# Fitting a nanobody to a SpoIIAA-like protein

A phenylalanine on one helix of the target, a bacterial SpoIIAA-like protein, marks the site studied here. Nearby lie other aromatic side chains and a lysine-bearing helix. Every structure and every effect on binding described below is computed rather than measured.

Target sequence: MTDLKVIKTDWEPANRLIVTHISGDLDKEDVIRWEESLQAALDQVEDGGTFRIFVNLHGFTALNFDAHKHFRNIIPLTLAEYGWRVGYVAMFEEEASGLVLSSKRNIRCLAAAHCHQDETKIAKYESLYSSPNERFFTDPEMAEAWIRSIA

Starting nanobody (VHH): QVQLVESGGGLVQAGGSLRLSCAASGLTFSTNEMGWFRQAPGKEREFVAAINIDGSTNYADSVKGRFTISRDNSKNTQYLQMNSLKPEDTAVYYCAAYKTRYSSLYDPDIYWGQGTQVTVSS

Predicted structure:
């Protein structure tokens, strides 16, 4: 089945919000394009600024293990550059032990919402790895409403 | 229904060798990445070796140079040749298969076998 691929990242300066969205059946080259779109949006955040992020994975499937392995490192490594340690990185001992938090351009990530269609995994992630400023959703509209409501 | 069945475990003296086998049914070997994990008493399950669809291999540092993963697509079977065994290799060894398409959140979906005991005496 040919799925419409979505790879899109937008920066909303008024809301201090990065919305990044991938959907469809993605290979490693697609995942690399996603990583590039995320970096391009982060480059628009001013030095010393802050952001919240909505990671919308609703409808996303990695085509193979290599694509998935690259995909799963993007958010933890990227947000660590902005002082944010995702709660679920503890699930991956190697990645967790090598993760270095920094403050690239004095920019700080303040909150994250994650969205994906897998109800069982989302329930697990929300139960084990969520925090007051990091949550996991199956419904993209609920995820977006939540991340926009944070003070 | 996917089944992974390990065989070839047992008791061996330090310095010895064992060959583990894993036969798969309900999936085709050529479309799934395969591997081995192990779990010692009181420890978390750890990665040992993997063989990718293209035939390339990866190993944990603790087993590099001593263990070799291979496969036989015609028998839908993968193997772990374990040489120069040490008491610290004592564990239950699990066959693993990675799904071809991953709809997982950040962690992958893996099929597991029931495990085979390997005991290395000093």

Numbering runs sequentially along each chain, with no antibody scheme. At the start, the binder's Glu33 (CDR1) and Tyr98 (CDR3) rest against that phenylalanine, the target's Phe65, while CDR3 residues Leu105 to Asp109 cover the region around the target's His68, Lys121 and Tyr125. Each step mutates the best design so far and is compared with it.

## Step 1

What do p.Ser104Glu and p.Leu105Arg do in CDR3?

The variant ranks lower than the start and is dropped. Leu105 lies against the target's His116, Lys121, Ile122 and Tyr125, while Ser104 only grazes the surface. The variant cannot be placed reliably, but its new charges plausibly suit this close, largely nonpolar packing poorly.

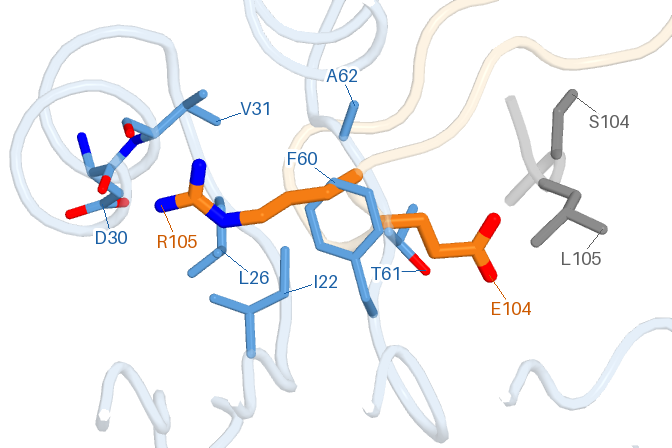
The mutations p.Ser104Glu and p.Leu105Arg are laid onto the earlier pose near target Phe60, Thr61 and Ala62, with old side chains gray, new ones orange and target residues blue. These views use one predicted model apiece and draw its polar contacts as dashes; the text goes by what most predictions agree on, which may be fewer bonds.

## Step 2

How does the CDR3 mutation p.Tyr102Ser fare?

Computed binding goes up, and the mutation is kept. Tyrosine and serine alike only brush the target's Thr61. Elsewhere, the binder's Tyr98 gains packing and a hydrogen bond at the backbone of target Ala62, and its Ser103 gains a hydrogen bond to target Asp118. Removing the ring may let the loop settle.

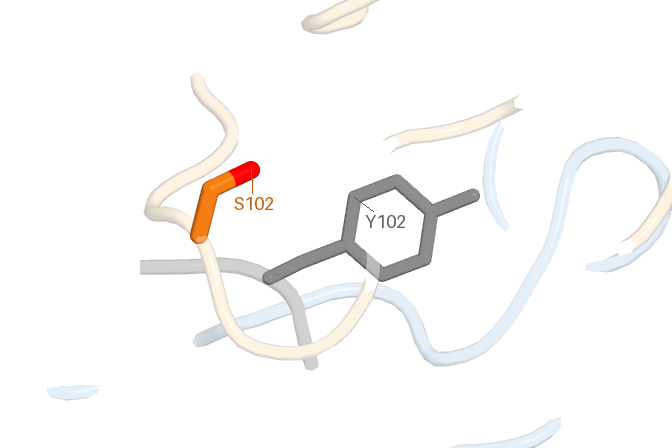
The site of p.Tyr102Ser, with the earlier binder laid onto the variant's pose and no target residue near enough to draw.

## Step 3

What follows from p.Ser103Thr and p.Asp107Glu, both in CDR3?

The pair underperforms in silico and is set aside. Asp107 forms a salt bridge with the target's Lys121, hydrogen-bonds to its Tyr125 and packs against its Met91 and Phe92. No dependable pose emerges for the variant. Glutamate may be too long despite keeping the charge, or threonine may disturb the bond to target Asp118.

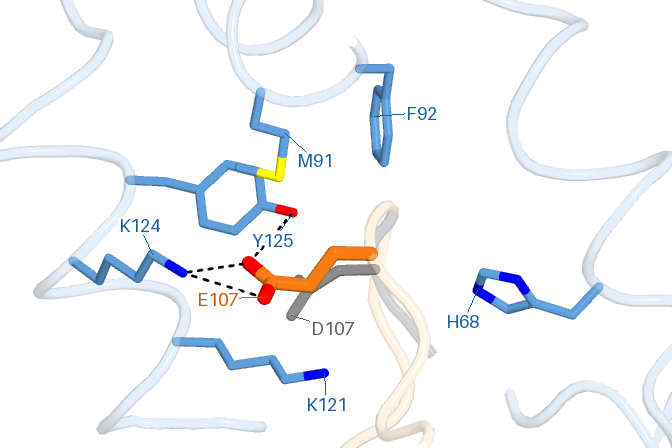
The mutation p.Asp107Glu among target Met91, Phe92, Lys121 and Tyr125.

## Step 4

What difference does p.Leu105Phe make in CDR3?

The ranking stays about level, so leucine remains. The ring keeps leucine's contacts and also reaches the target's Leu57 and Phe136. However, binder Arg101 loses its salt bridge to target Asp25, and binder Ser103 its hydrogen bond to target Asp118. Gains and losses may cancel.

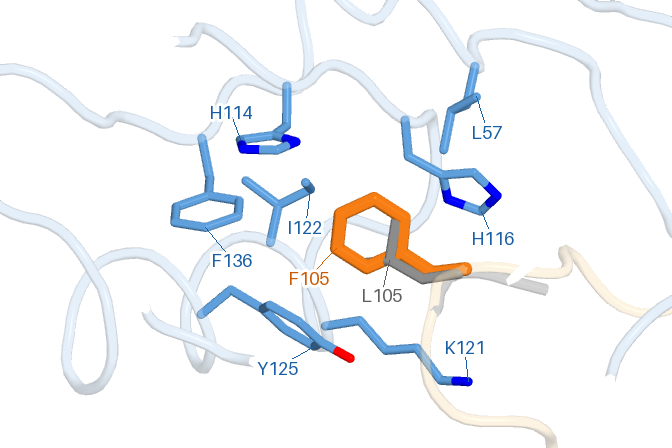
The mutation p.Leu105Phe beside target Leu57, His116, Ile122, Tyr125 and Phe136.

## Step 5

How does CDR3 take p.Ser103Arg with p.Asp107Asn?

Computed binding goes down sharply, and neither is kept. Asparagine lacks the charge that pairs Asp107 with the target's Lys121, and arginine is much bulkier than the serine bonded to the target's Asp118. Either could matter, as the variant has no trustworthy pose to inspect.

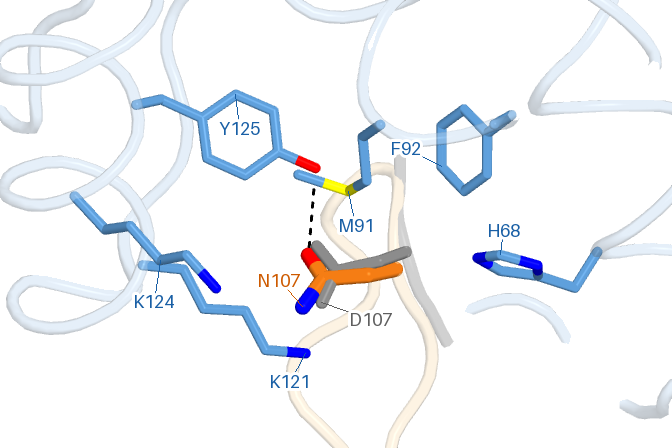
A view of p.Asp107Asn with target Lys121, Lys124 and Tyr125.

## Step 6

What happens with p.Thr31Asp in CDR1 and p.Tyr98Asn in CDR3?

This variant ranks higher, and both mutations carry forward. Binder position 31 has no stable contact before or after. Tyr98 spans the target's Ala62 to Phe65, whereas Asn98 touches only Phe65 and gives up the hydrogen bond to Ala62. These contacts do not explain the gain, and neither mutation can be credited alone.

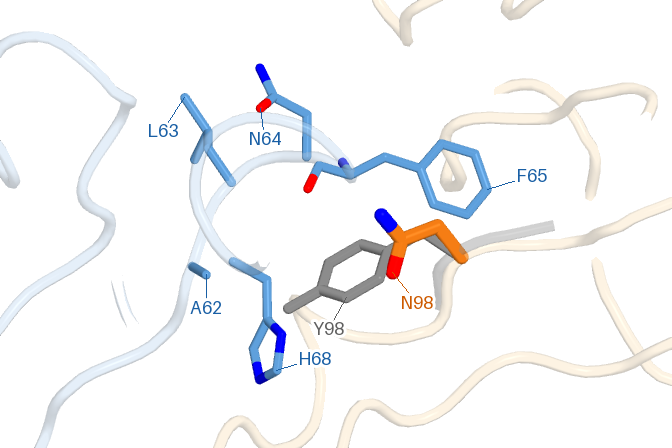
The mutation p.Tyr98Asn alongside target Ala62, Leu63, Asn64 and Phe65.

## Step 7

Where does p.Thr100Leu, in CDR3, leave the design?

It outperforms the best design so far in silico and takes its place. Threonine skims the target's Thr61 and Leu63, and leucine just as lightly its Ala62 and Leu63. Binder Asn52 gains a hydrogen bond to the backbone of target Leu63, while binder Tyr106 loses a backbone bond to target His68. The benefit is probably indirect.

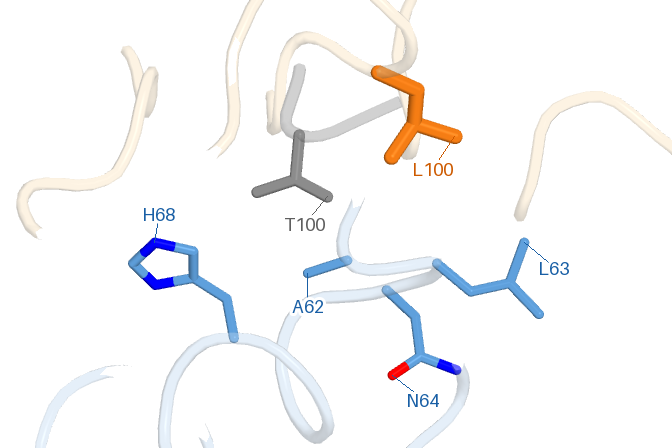
A view of p.Thr100Leu near target Ala62, Leu63 and Asn64.

## Step 8

What comes of p.Asn98Ile and p.Ser104Ala in CDR3?

They rank lower and are discarded. By now Ser104 sits against the target's Phe60 and Thr61, with a backbone hydrogen bond to its His116; alanine makes only glancing contacts. Ile98 still meets target Phe65, but the binder's Ala50 and Ala96 no longer do, so both patches appear loosened.

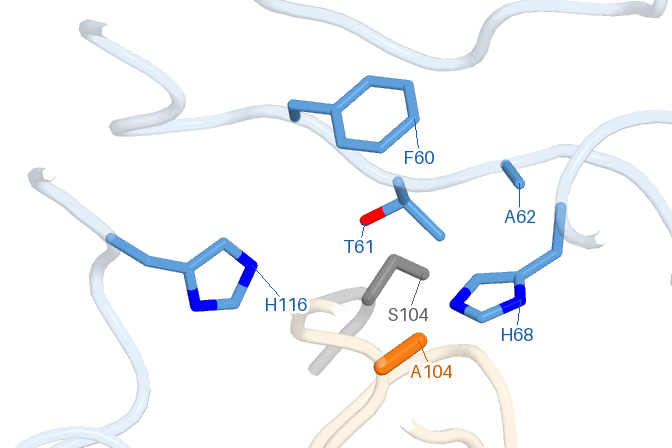
The mutation p.Ser104Ala near target Phe60, Thr61 and His116.

## Step 9

How do the CDR3 mutations p.Ser104Thr and p.Asp107Gly compare?

The variant ranks far lower and is dropped, with no reliable placement on the target. Glycine removes the carboxylate that now bridges the target's Lys121 and Lys124, and may make the loop floppier. Threonine adds a branch that could crowd target Phe60 and Thr61.

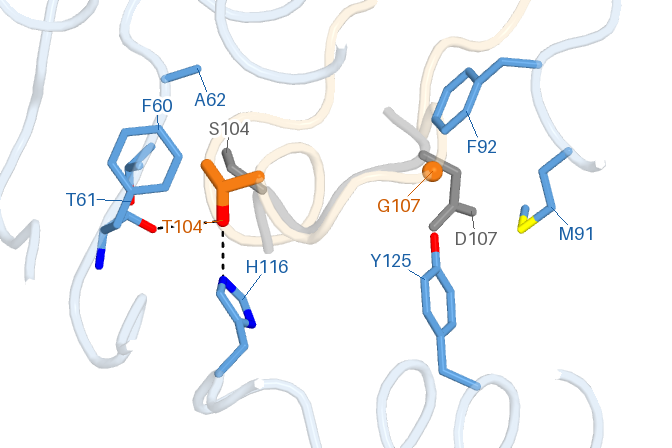
The mutations p.Ser104Thr and p.Asp107Gly with target Phe60, Thr61, Met91, Phe92 and Tyr125.

## Step 10

What about p.Ser104Asn and p.Asp107Asn at the same positions?

Computed binding goes down, so neither stays. Asn104 still meets the target's Phe60 and Thr61, but bonds to the backbone of its Ala62 in place of His116. Asn107 retains aspartate's packing and hydrogen bonds without the salt bridges. This suggests that the charge matters, though the pair does not isolate it.

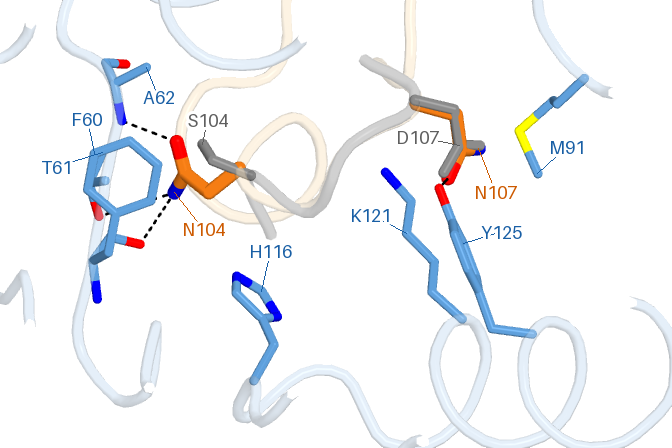
The mutations p.Ser104Asn and p.Asp107Asn with target Thr61, Ala62, His116, Lys121 and Tyr125.

## Step 11

What results from p.Ala50Glu in CDR2 and p.Asp107Tyr in CDR3?

The pair underperforms heavily in silico and is set aside. Its pose is uncertain. Glutamate brings a charge where Ala50 touches the target's nonpolar Phe65, and tyrosine puts a large neutral ring where Asp107 pairs with the target's lysines. Either mismatch could be responsible.

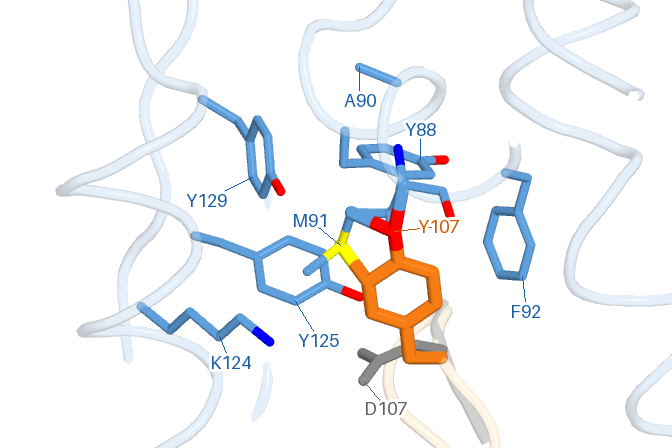
A view of p.Asp107Tyr among target Tyr88, Met91, Phe92, Lys124 and Tyr125.

## Step 12

How do p.Asn98Trp and p.Ser103Thr play out in CDR3?

The design ranks much lower and is not kept. Trp98 holds on to target Phe65, but binder Ala50 and Ala96 lose it, and binder Asn52 loses its bond to target Leu63. Thr103 slips from target Asp118, and binder Glu44 nears the like-charged target Glu93. New packing against target Asn64 apparently does not compensate.

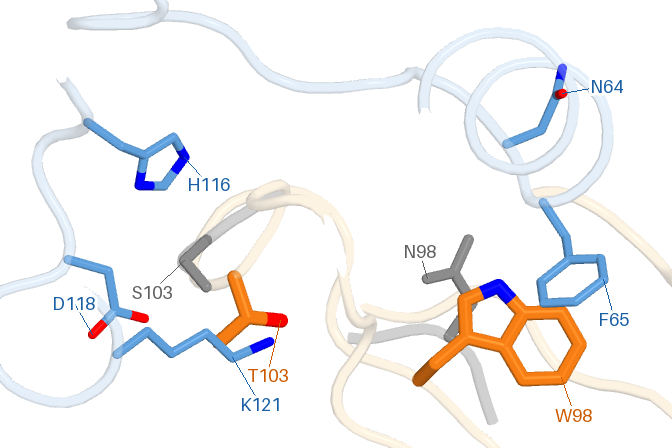
The mutations p.Asn98Trp and p.Ser103Thr with target Asn64, Phe65, Asp118 and Lys121.

## Step 13

What does p.Ser104Ala do alone in CDR3?

Computed binding falls steeply, and serine stays. Alanine keeps the backbone bond to the target's His116 but loses its Phe60 and Thr61, and binder Asn52 lets go of target Leu63. Since only a hydroxyl is removed, that group probably helps seat the loop.

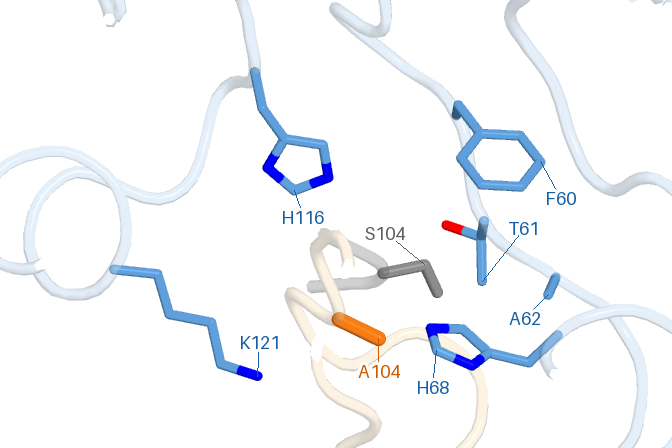
A view of p.Ser104Ala beside target Phe60, Thr61, Ala62 and His116.

## Step 14

How does p.Asn98His fare in CDR3?

It underperforms in silico, so asparagine remains. Both side chains lie against the target's Phe65, and the contacts offer no explanation. Histidine's larger ring may simply fit less comfortably.

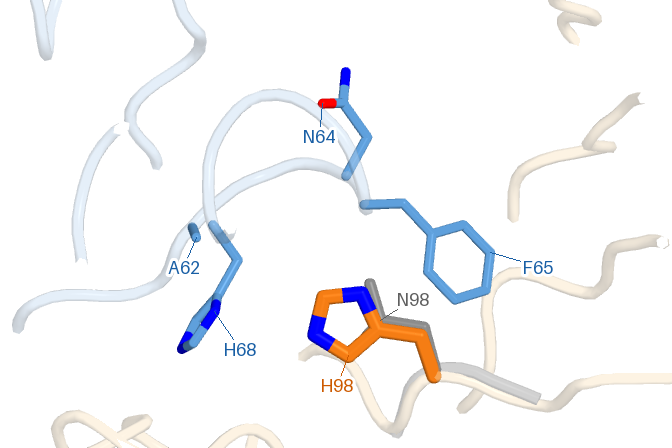
The mutation p.Asn98His next to target Asn64, Phe65 and His68.

## Step 15

What is the effect of p.Asn98Ile with p.Tyr106Arg in CDR3?

Together they rank far lower and are discarded. Tyr106 nestles among the target's Leu57, Phe71, Tyr88, Phe92 and Tyr125 and hydrogen-bonds to its His114. The variant yields no convincing pose. Arginine likely suits this aromatic pocket poorly, although isoleucine beside target Phe65 may contribute.

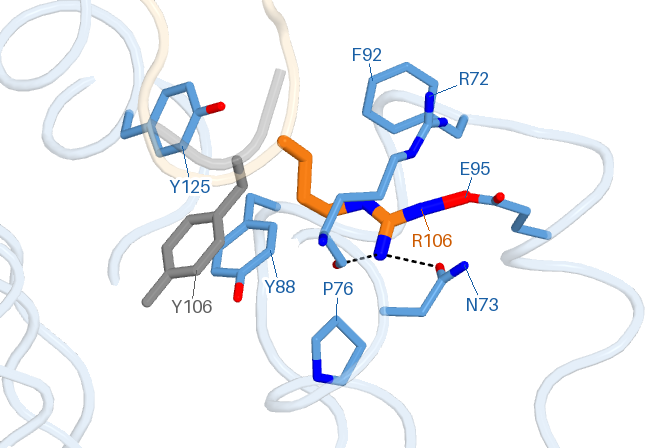
A view of p.Tyr106Arg with target Arg72, Tyr88, Phe92 and Tyr125.

## Step 16

Where do p.Asn98Phe and p.Ile110Gly, both in CDR3, lead?

Computed binding goes down a long way, and neither is kept. Phe98 still touches the target's Phe65, but glycine gives up Ile110's contact with that ring. Binder Phe47 joins it as binder Ala96 leaves, and binder Asn52 loses its bond to target Leu63. The packing appears to rearrange unfavorably.

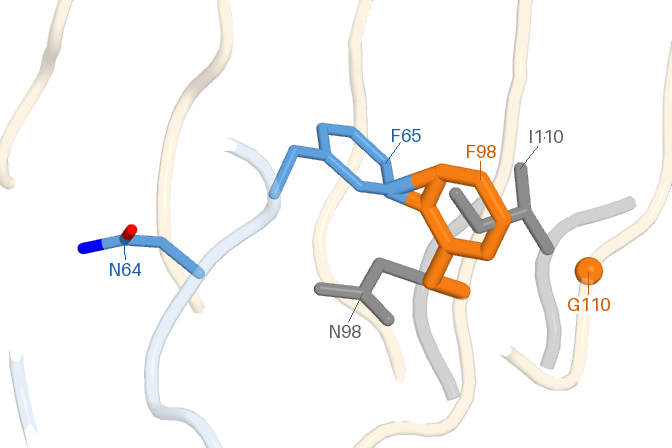
The mutations p.Asn98Phe and p.Ile110Gly around target Asn64 and Phe65.

## Step 17

What does p.Ser104Ile bring to CDR3?

It underperforms by a wide margin in silico, and serine stays. The variant cannot be positioned with confidence. A branched, nonpolar side chain probably fits badly where the small, polar serine lies by the target's Phe60, Thr61 and His116.

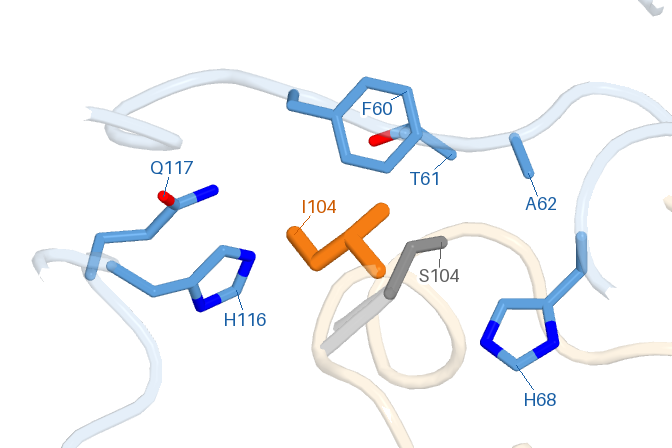
The mutation p.Ser104Ile near target Phe60, Thr61 and His116.

## Step 18

What happens with p.Asn58Ala in CDR2 and p.Leu105Phe in CDR3?

The variant ranks higher, and both are kept. Phe105 preserves leucine's contacts, including the backbone bond to the target's His68, and adds its Leu57 and Phe136, this time without losses elsewhere. Binder position 58 makes no lasting contact either way. Fuller nonpolar packing is a plausible cause, but p.Leu105Phe alone ranks level in step 4, so the credit remains unassigned.

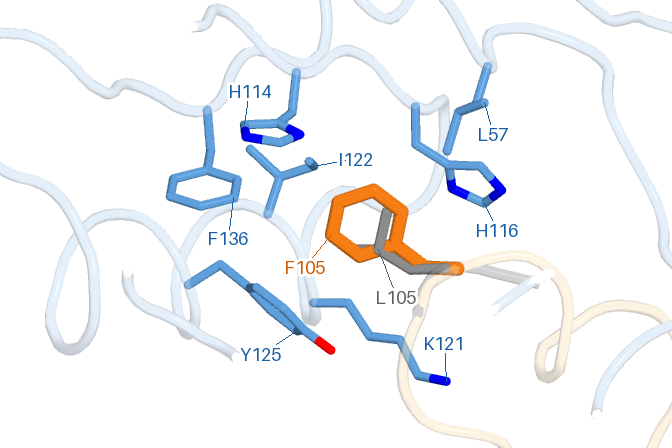
A view of p.Leu105Phe among target Leu57, His116, Ile122, Tyr125 and Phe136.

## The final design and what the target wants

The best design overall comes from step 18 and carries p.Thr31Asp, p.Asn58Ala, p.Tyr98Asn, p.Thr100Leu, p.Tyr102Ser and p.Leu105Phe. It ranks far higher than the start, and its interface is predicted with moderate confidence.

Final sequence: QVQLVESGGGLVQAGGSLRLSCAASGLTFSDNEMGWFRQAPGKEREFVAAINIDGSTAYADSVKGRFTISRDNSKNTQYLQMNSLKPEDTAVYYCAANKLRSSSFYDPDIYWGQGTQVTVSS

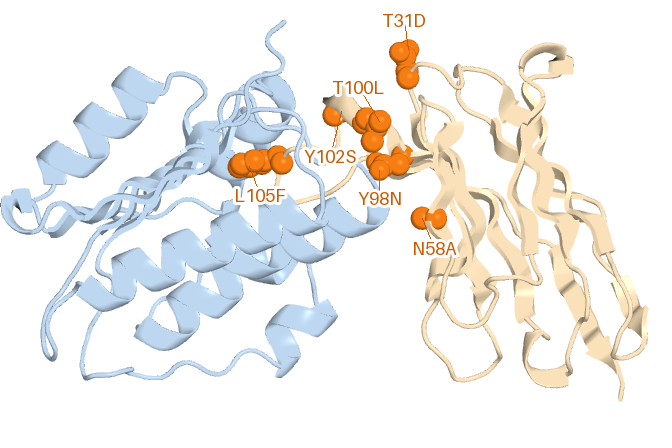
The final complex, with the target pale blue, the binder pale orange and side chains that differ from the start as orange spheres.

The predictions favor a binder whose CDR3 positions 104 to 107 carry the interface. Position 104 does best as serine, beside target Thr61 and His116. Position 105 accepts leucine or phenylalanine against target Ile122 and Tyr125. Tyrosine at 106 fills the aromatic pocket, and aspartate at 107 pairs with target Lys121 and Lys124. Every variant replacing Tyr106 or Asp107 ranks lower, though each carries a second mutation.

Around the target's Phe65, the favored arrangement is a cradle of binder Glu33, Phe37, Ala50, Ala96 and Ile110, with a compact asparagine at 98. Leucine at binder position 100 and serine at 102 also help, apparently indirectly.

The predictions argue against trimming or enlarging the binder's Ser104 and against histidine at 98. Less directly, the paired mutations warn against other large residues at 98, extra bulk at 103, glycine at 110, charges at 50, 105 or 106, and any change to the length or charge of Asp107.